The target is a peptidase C39 domain-containing protein from Andrewesvirinae.

Target sequence: MEKFTCFNYNPTKARIGDCVLRAITAFEYVERKLKNVEQISSEELYEKVKLGITSYGDYTLQRYFEKYLSEHGYVRVEAFNYIDNIRIRTENQLAMFCKNFNVMALALSNTHMAYVDPILGVVDTWDSRRKRLEYFYIKEEDVERLELKLTEDVDGNTNIKRVSTKENTIGYNKINGKSPIQMGLK

Starting minibinder: QTRLQIIREAMRNAPGLSSAAQDQLFDEYIDVRREFQESGISFADLAEELDADDDDDDDDDDDDDDDDQ

Folding the sequences together gives this model.
């Protein structure tokens, strides 16, 4: 259902194993242009992202790229179910969530990261829409806008803030909760 | 129909373009998206318009691919 857009954010267009760098660069390039932040080329941004993560260590390791994400205002979200059968267990389902709520996200599966755009869908160098998520990341301002509840704990290794599924799953406890859709967040 | 629908469709066909043309198209996408954001059009209404020509897919969360990337 949701779109896949084939785009390689590596500035040389090389097809190499840099999915973390490609995805984060894509997200931040779009974000910077939308917010009218001083523009730099995609090549400069890619190198800035790479250096930012590798200052901590190997950029393919969750410990290190999550430290970067935590410093740049990302919040880690566990996959969860909604009222109305919106499920966020795959990149495709994340693309549906992103579209419905105007959210940009980074999708993390077992060995892969992709950028998910609310209009373009999954943006990747190959059709990764079927990958099952471990987590996804959104900006803290979107957590606030969507009224998602942050946990009291952060991840101690990366200091990343978290939204847990316990407080936000299945219409936010169907007894008295409302989904973002029911709260007019459309 | 809308400029955003047009550019989204162009992005889907972008892999046949030169690297420079792809980058330019992506920049144009972001500019058009920003114009819609600044115009005050509801994103829910925009998402509904973007769905006009799509077919529904079945749930695909029971497929696991090996992760080679």
């Amino acid at each position: 259902m949701e779109k896949f857009t084939c785009f390689n954010y590596n500035p040389t267009k090389a097809r190499i194993g840099d999915c973390v760098l490609r995805a984060i660069t894509a997200f931040e390039y779009v974000e910077r242009k939308l917010k009218n932040v001083e523009q730099i080329s995609s090549e400069e941004l890619y190198e800035k992202v790479k250096l930012g993560i590798t200052s901590y260590g190997d950029y393919t390791l969750q410990r290190y790229f999550e430290k970067y994400l935590s410093e740049h205002g990302y919040v880690r979200v566990e996959a969860f179910n909604y009222i109305d059968n919106i499920r966020i267990r795959t990149e495709n389902q994340l693309a549906m969530f992103c579209k419905n709520f105007n959210v940009m996200a980074l999708a993390l599966s077992n060995t892969h990261m992709a950028y998910v755009d609310p209009i373009l869908g999954v943006v990747d160098t190959w059709d990764s829409r079927r990958k099952r998520l471990e987590y996804f990341y959104i900006k803290e301002e979107d957590v606030e806008r969507l009224e998602l509840k942050l946990t009291e704990d952060v991840d101690g290794n990366t200091n990343i803030k978290r939204v847990s599924t316990k407080e936000n799953t299945i219409g936010y406890n169907k007894i008295n909760g409302k989904s973002p859709i029911q709260m007019g967040l459309k | 129909q809308t400029r955003l629908q047009i550019i989204r469709e162009a992005m889907r066909n972008a892999p046949g373009l030169s690297s420079a043309a792809q980058d330019q198209l992506f920049d144009e996408y972001i500019d058009v998206r920003r114009e819609f954001q600044e115009s005050g059009i509801s994103f829910a209404d925009l998402a509904e318009e973007l769905d006009a020509d799509d077919d529904d897919d079945d749930d695909d969360d029971d497929d696991d691919d090996d992760d080679d990337q």

All structures and binding outcomes here are computed predictions, not measurements.

What happens to predicted binding with D51G/D55P/D60S? Binder D51, in helix 3, forms a salt bridge with target K99 but lies near the like-charged E2. In the acidic tail, D55 grazes target M1, and D60 grazes T90, N92 and R129.

Result: It likely stays put, so the starting design remains the baseline. G51 and P55 make no lasting contact, and S60 brushes target R130. New contacts from binder D54 and D56 may offset the lost bridge.

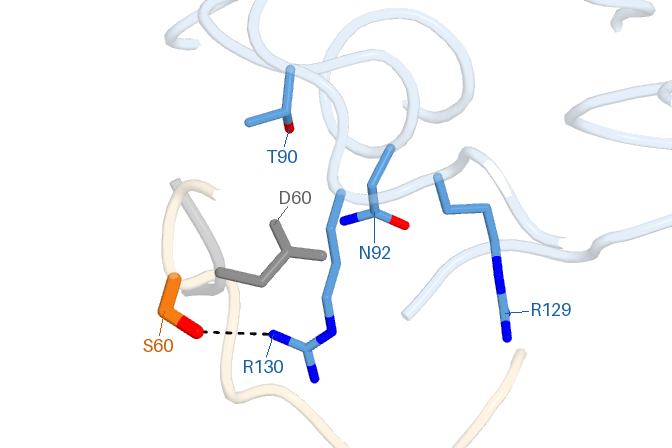
D60S with target T90, N92, R129 and R130; close-ups show the old side chain in gray, the new in orange and target residues in blue. Here and below, any dashes link polar atoms that lie close in one sampled model; the discussion ignores those that don't recur across predictions.

How does modelled binding shift, if at all, with F43A? Binder F43, in helix 3, rests against target N102 and I119.

Result: Predicted binding shifts upward, and this design becomes the baseline. A43 keeps both contacts and binder L46 now reaches target I119, although the D51 bridge to K99 is lost. A smaller side chain probably lets the helix settle more comfortably.

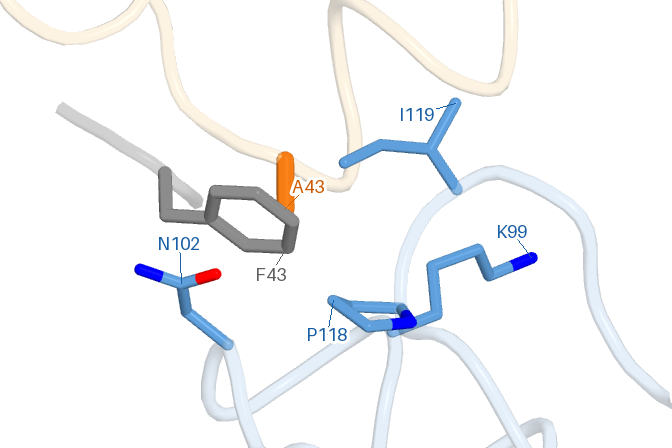
F43A with target K99, N102, P118 and I119.

Which is predicted to bind more strongly, R8Y/G16D/S39Q or the baseline? Binder R8, in helix 1, lies against target K3 and hydrogen-bonds to T5 and the F4 backbone. G16, in the following loop, and S39, in helix 2, have no regular partners.

Result: The new design is predicted to be stronger, and all three mutations carry forward. Y8 meets target L120, D16 and Q39 make no lasting contact, and binder Q22 gains a hydrogen bond to target K13. Replacing a positive charge beside K3 with an aromatic ring may help, but no mutation can be credited alone.

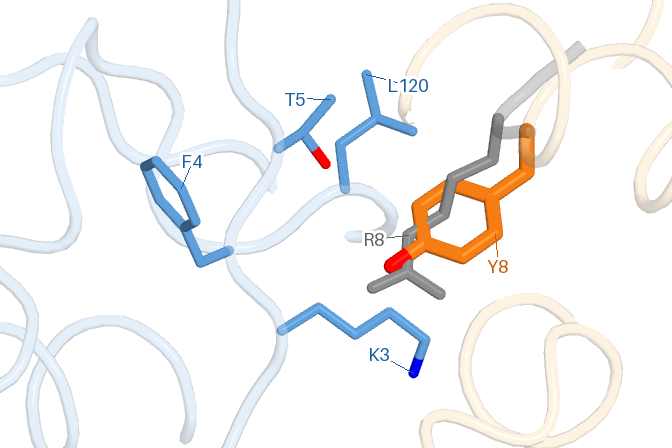
R8Y with target K3, F4, T5 and L120.

Does I41Y improve predicted binding? Binder I41, in the loop between helices 2 and 3, has no consistent contact with the target.

Result: Yes, modelled binding improves, and Y41 joins the baseline. It also stays clear of the target, while binder A43 gains contact with target P118. The effect may be indirect, through the placement of helix 3.

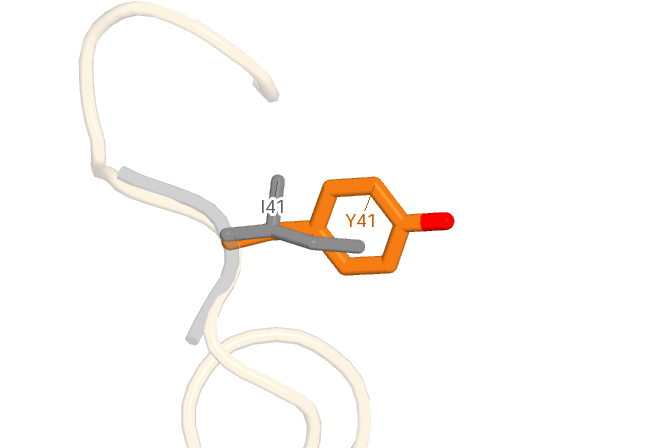
I41Y, with no target residue close enough to draw.

Does L46V outperform the baseline? Binder L46, in helix 3, leans on target I119.

Result: No, it is predicted to underperform and is dropped. V46 still touches I119, but binder A43 loses target P118. Valine is shorter and less suited to helices than leucine, which may disturb the fit.

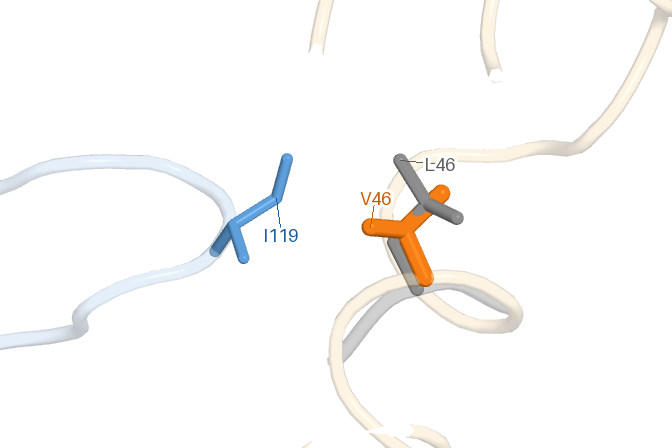
L46V with target I119.

What does D66Q do to computed binding? Binder D66, in the tail, sits against target R132.

Result: Predicted binding stays put, and the baseline stands. Q66 only skims R132, suggesting that the original contact contributes little.

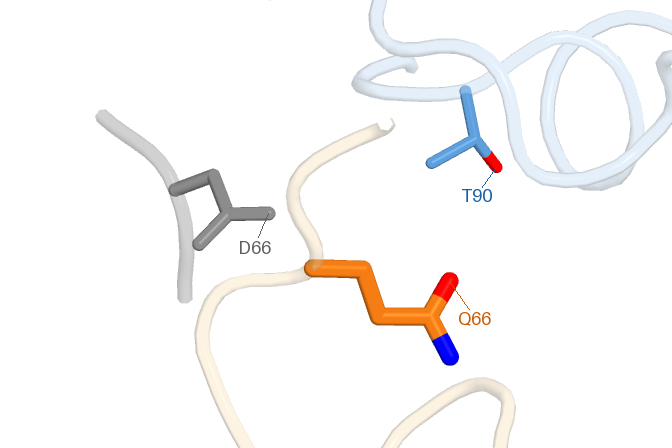
D66Q with target T90, the old binder laid onto the new pose.

Is binding expected to shift with D57M? Binder D57, also in the tail, brushes target M1.

Result: No shift is predicted, so D57 stays. M57 makes the same glancing contact, and binder D67 gains a salt bridge to target R89 without evident benefit. The tail is probably too mobile to hold a hydrophobic side chain in place.

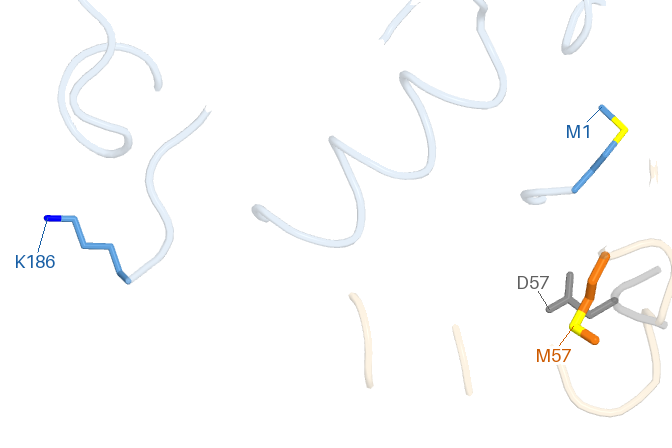
D57M with target M1 and K186.

How does D16E rank against the baseline? Binder D16, in the loop after helix 1, now grazes target R15.

Result: They look equivalent in the prediction, and D16 is kept. E16 has the same charge but no regular partner. Binder S19 and D23 gain contacts with target K13 while M11 and Q22 lose theirs with F7, changes that may cancel.

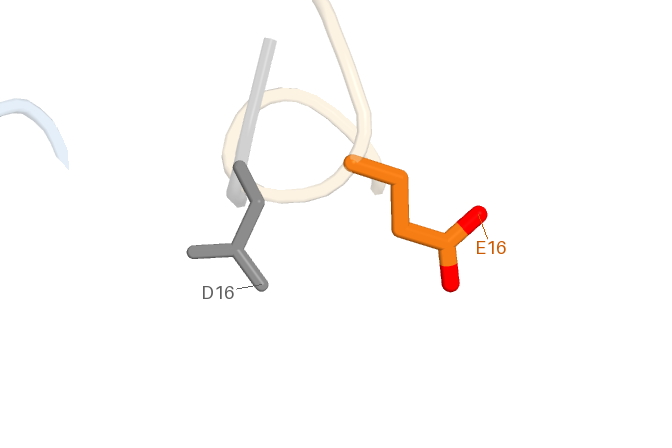
D16E, the old binder laid onto the new pose, with no target residue close enough to draw.

Is modelled binding improved by D27W? Binder D27, in helix 2, hydrogen-bonds to target Y29 and lies against K33.

Result: No, predicted binding declines, and the mutation is discarded. W27 keeps the hydrogen bond and touches target Y29, K33 and Q39, but binder Q22 loses its bond to the target N8 backbone. Despite the added contact, a small acid probably suits the neighborhood of positive K33 better than a bulky ring.

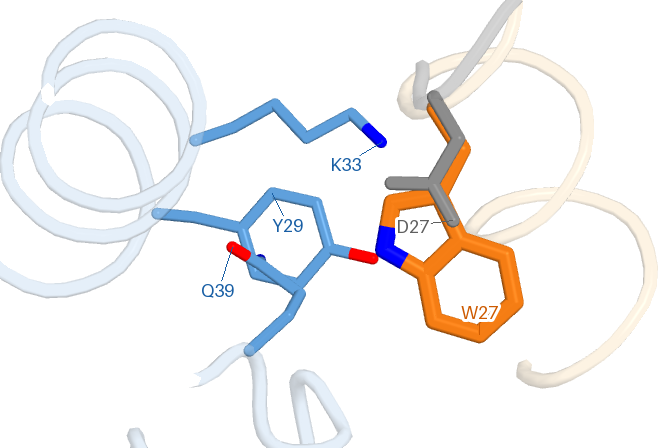
D27W with target Y29, K33 and Q39.

Does D67A beat the baseline? Binder D67, near the tail's end, has no stable partner on the target.

Result: No, predicted performance is on par, and the baseline is unchanged. A67 makes no lasting contact either, so this charge appears dispensable.

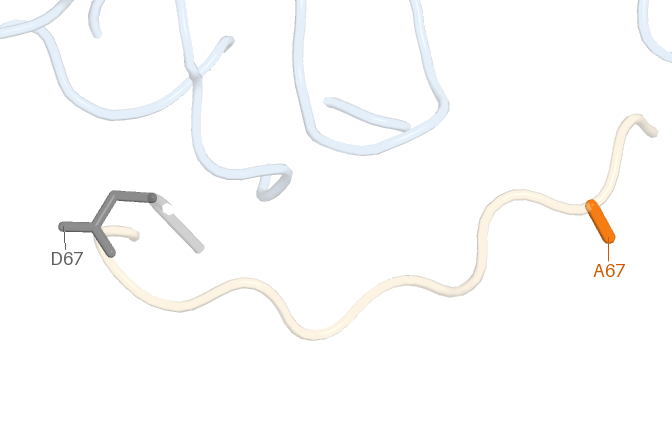
D67A, the old binder laid onto the new pose, with no target residue close enough to draw.

What happens to predicted binding with D16E/I30T/A43D? Binder D16 grazes target R15. I30, in helix 2, nestles against target V30, K33 and L34, while A43 meets N102 and P118.

Result: It likely goes down sharply, and none of these mutations is kept. E16 has no regular partner, T30 touches target Y29, V30 and K33 but not L34, and D43 lies against N102, P118 and I119. Binder Q37 loses a hydrogen bond to N102. Since D16E alone was neutral, the likely cause is polarity or charge against hydrophobic surface at position 30, 43 or both.

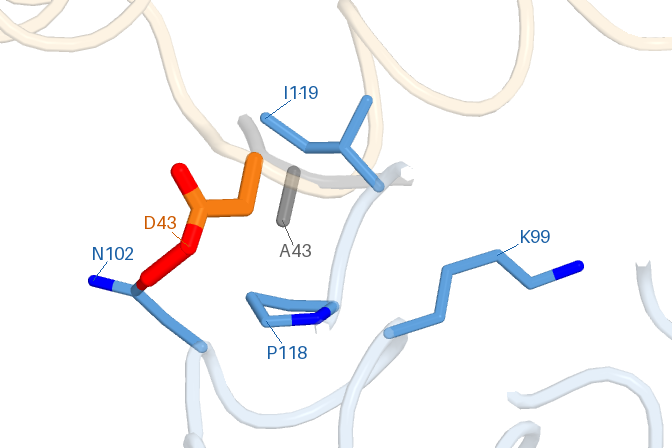
A43D with target K99, N102, P118 and I119.

Which way, if any, does Y29A shift computed binding? The binder's Y29, in helix 2, hydrogen-bonds to target D117 and fits against D117, I119 and L120.

Result: Predicted binding shifts far downward, so Y29 stays. The design cannot be placed reliably on the target, leaving its contacts unknown. Alanine removes both ring and hydroxyl, which suggests that tyrosine is an anchor without showing which part matters more.

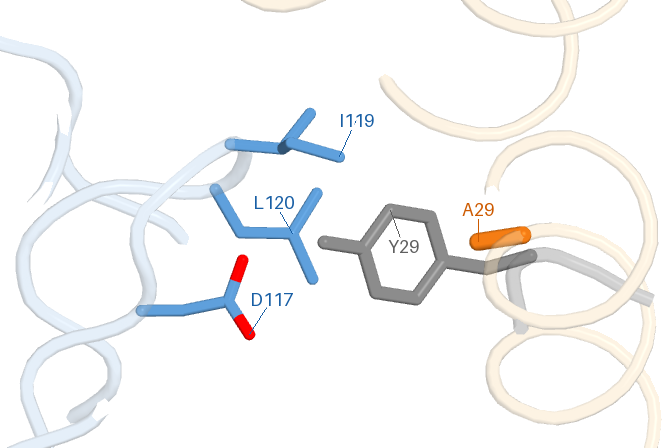
Binder Y29A with target D117, I119 and L120.

Which is expected to be stronger, L17G/D59R/D62L or the baseline? Binder L17, in the loop before helix 2, skims target K13. In the tail, D59 has no regular partner and D62 forms a salt bridge with target R87.

Result: Neither; they are predicted to be equivalent, and the baseline holds. G17 and R59 make no lasting contact, while L62 settles against target R130. Binder D23 gains a bridge to K13 and M11 loses F7 and L120, so gains and losses may balance.

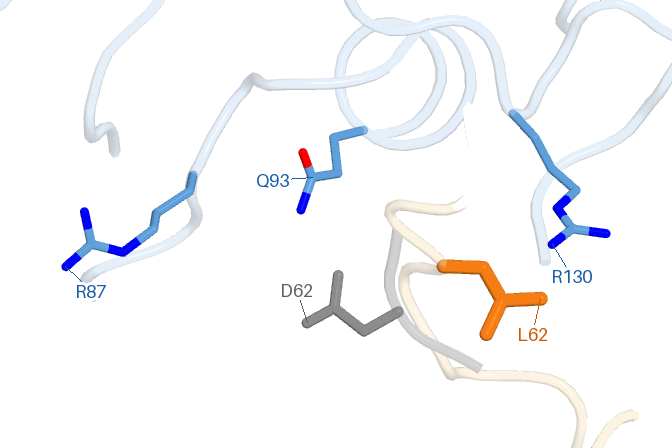
D62L with target R87, Q93 and R130.

Does F26M improve modelled binding? Binder F26, in helix 2, is surrounded by target F7, Y9, Y29, V30 and L120.

Result: Yes, binding is predicted to improve, making this the baseline. M26 keeps all those neighbors except Y9, and binder R12 and A14 gain backbone-to-backbone hydrogen bonds with target C6. Flexible methionine may fill the hydrophobic site while letting the binder draw closer to that strand.

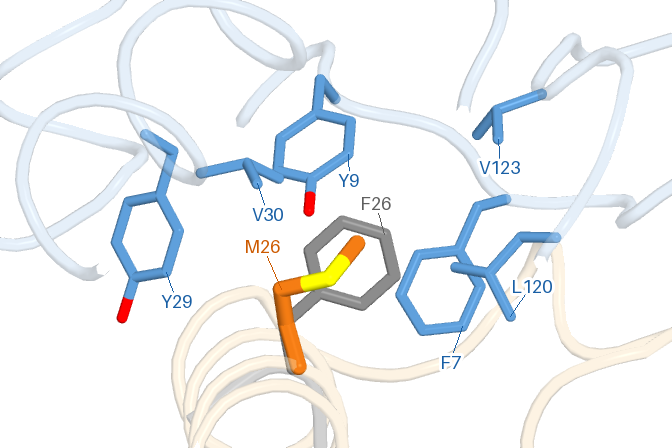
F26M with target F7, Y9, Y29, V30, L120 and V123.

Does I6R/P15A/S42T outperform the baseline? Binder P15, in the loop after helix 1, rests on target C6. Neither I6, in helix 1, nor S42, just before helix 3, makes consistent contact.

Result: Yes, it is predicted to do better, and all three mutations are kept. R6 and T42 remain off the interface. A15 touches target C6, F7 and N8 and forms a backbone hydrogen bond with C6, while binder S19 gains a bond to target E43. Alanine supplies the backbone NH that proline lacks, a plausible explanation, though P15A is not tested alone.

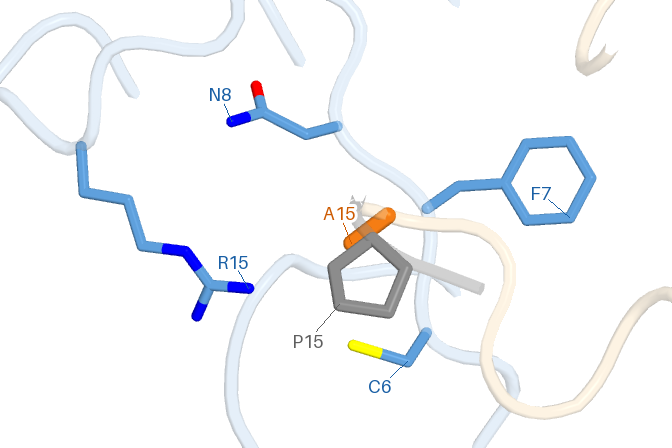
P15A with target C6, F7, N8 and R15.

The best design overall carries I6R/R8Y/P15A/G16D/F26M/S39Q/I41Y/S42T/F43A. It has a confidently modelled interface and is predicted to bind far better than the start.

Final sequence: QTRLQRIYEAMRNAADLSSAAQDQLMDEYIDVRREFQEQGYTAADLAEELDADDDDDDDDDDDDDDDDQ

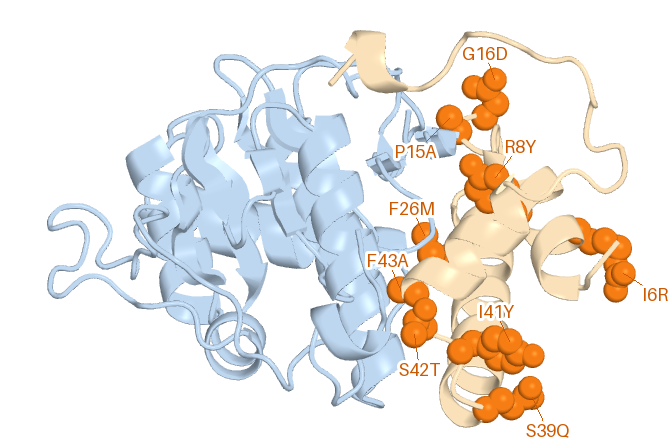
The final complex, with the target pale blue, the binder pale orange and side chains that differ from the start as orange spheres.

For this target, the predictions favor a hydrophobic core on helix 2 with polar contacts around it. Keep binder Y29 against target D117, I119 and L120, with binder R33 also pairing with D117. Use flexible M26 against target F7, Y29, V30 and L120, and small, acidic D27 beside target Y29 and K33. Hydrophobic I30 appears to suit target V30 and L34.

On helix 3, they favor small, uncharged A43 and leucine at 46 against the target's P118 and I119 patch, supported by Y41. Binder Y8 near target L120 and a loop backbone able to hydrogen-bond with target C6 also feature, though Y8 and A15 each arrive with other mutations.

They argue against alanine at binder position 29, bulky rings at 27 or 43, valine at 46, and T30 combined with D43. None of the designs that alter the acidic tail brings a predicted gain.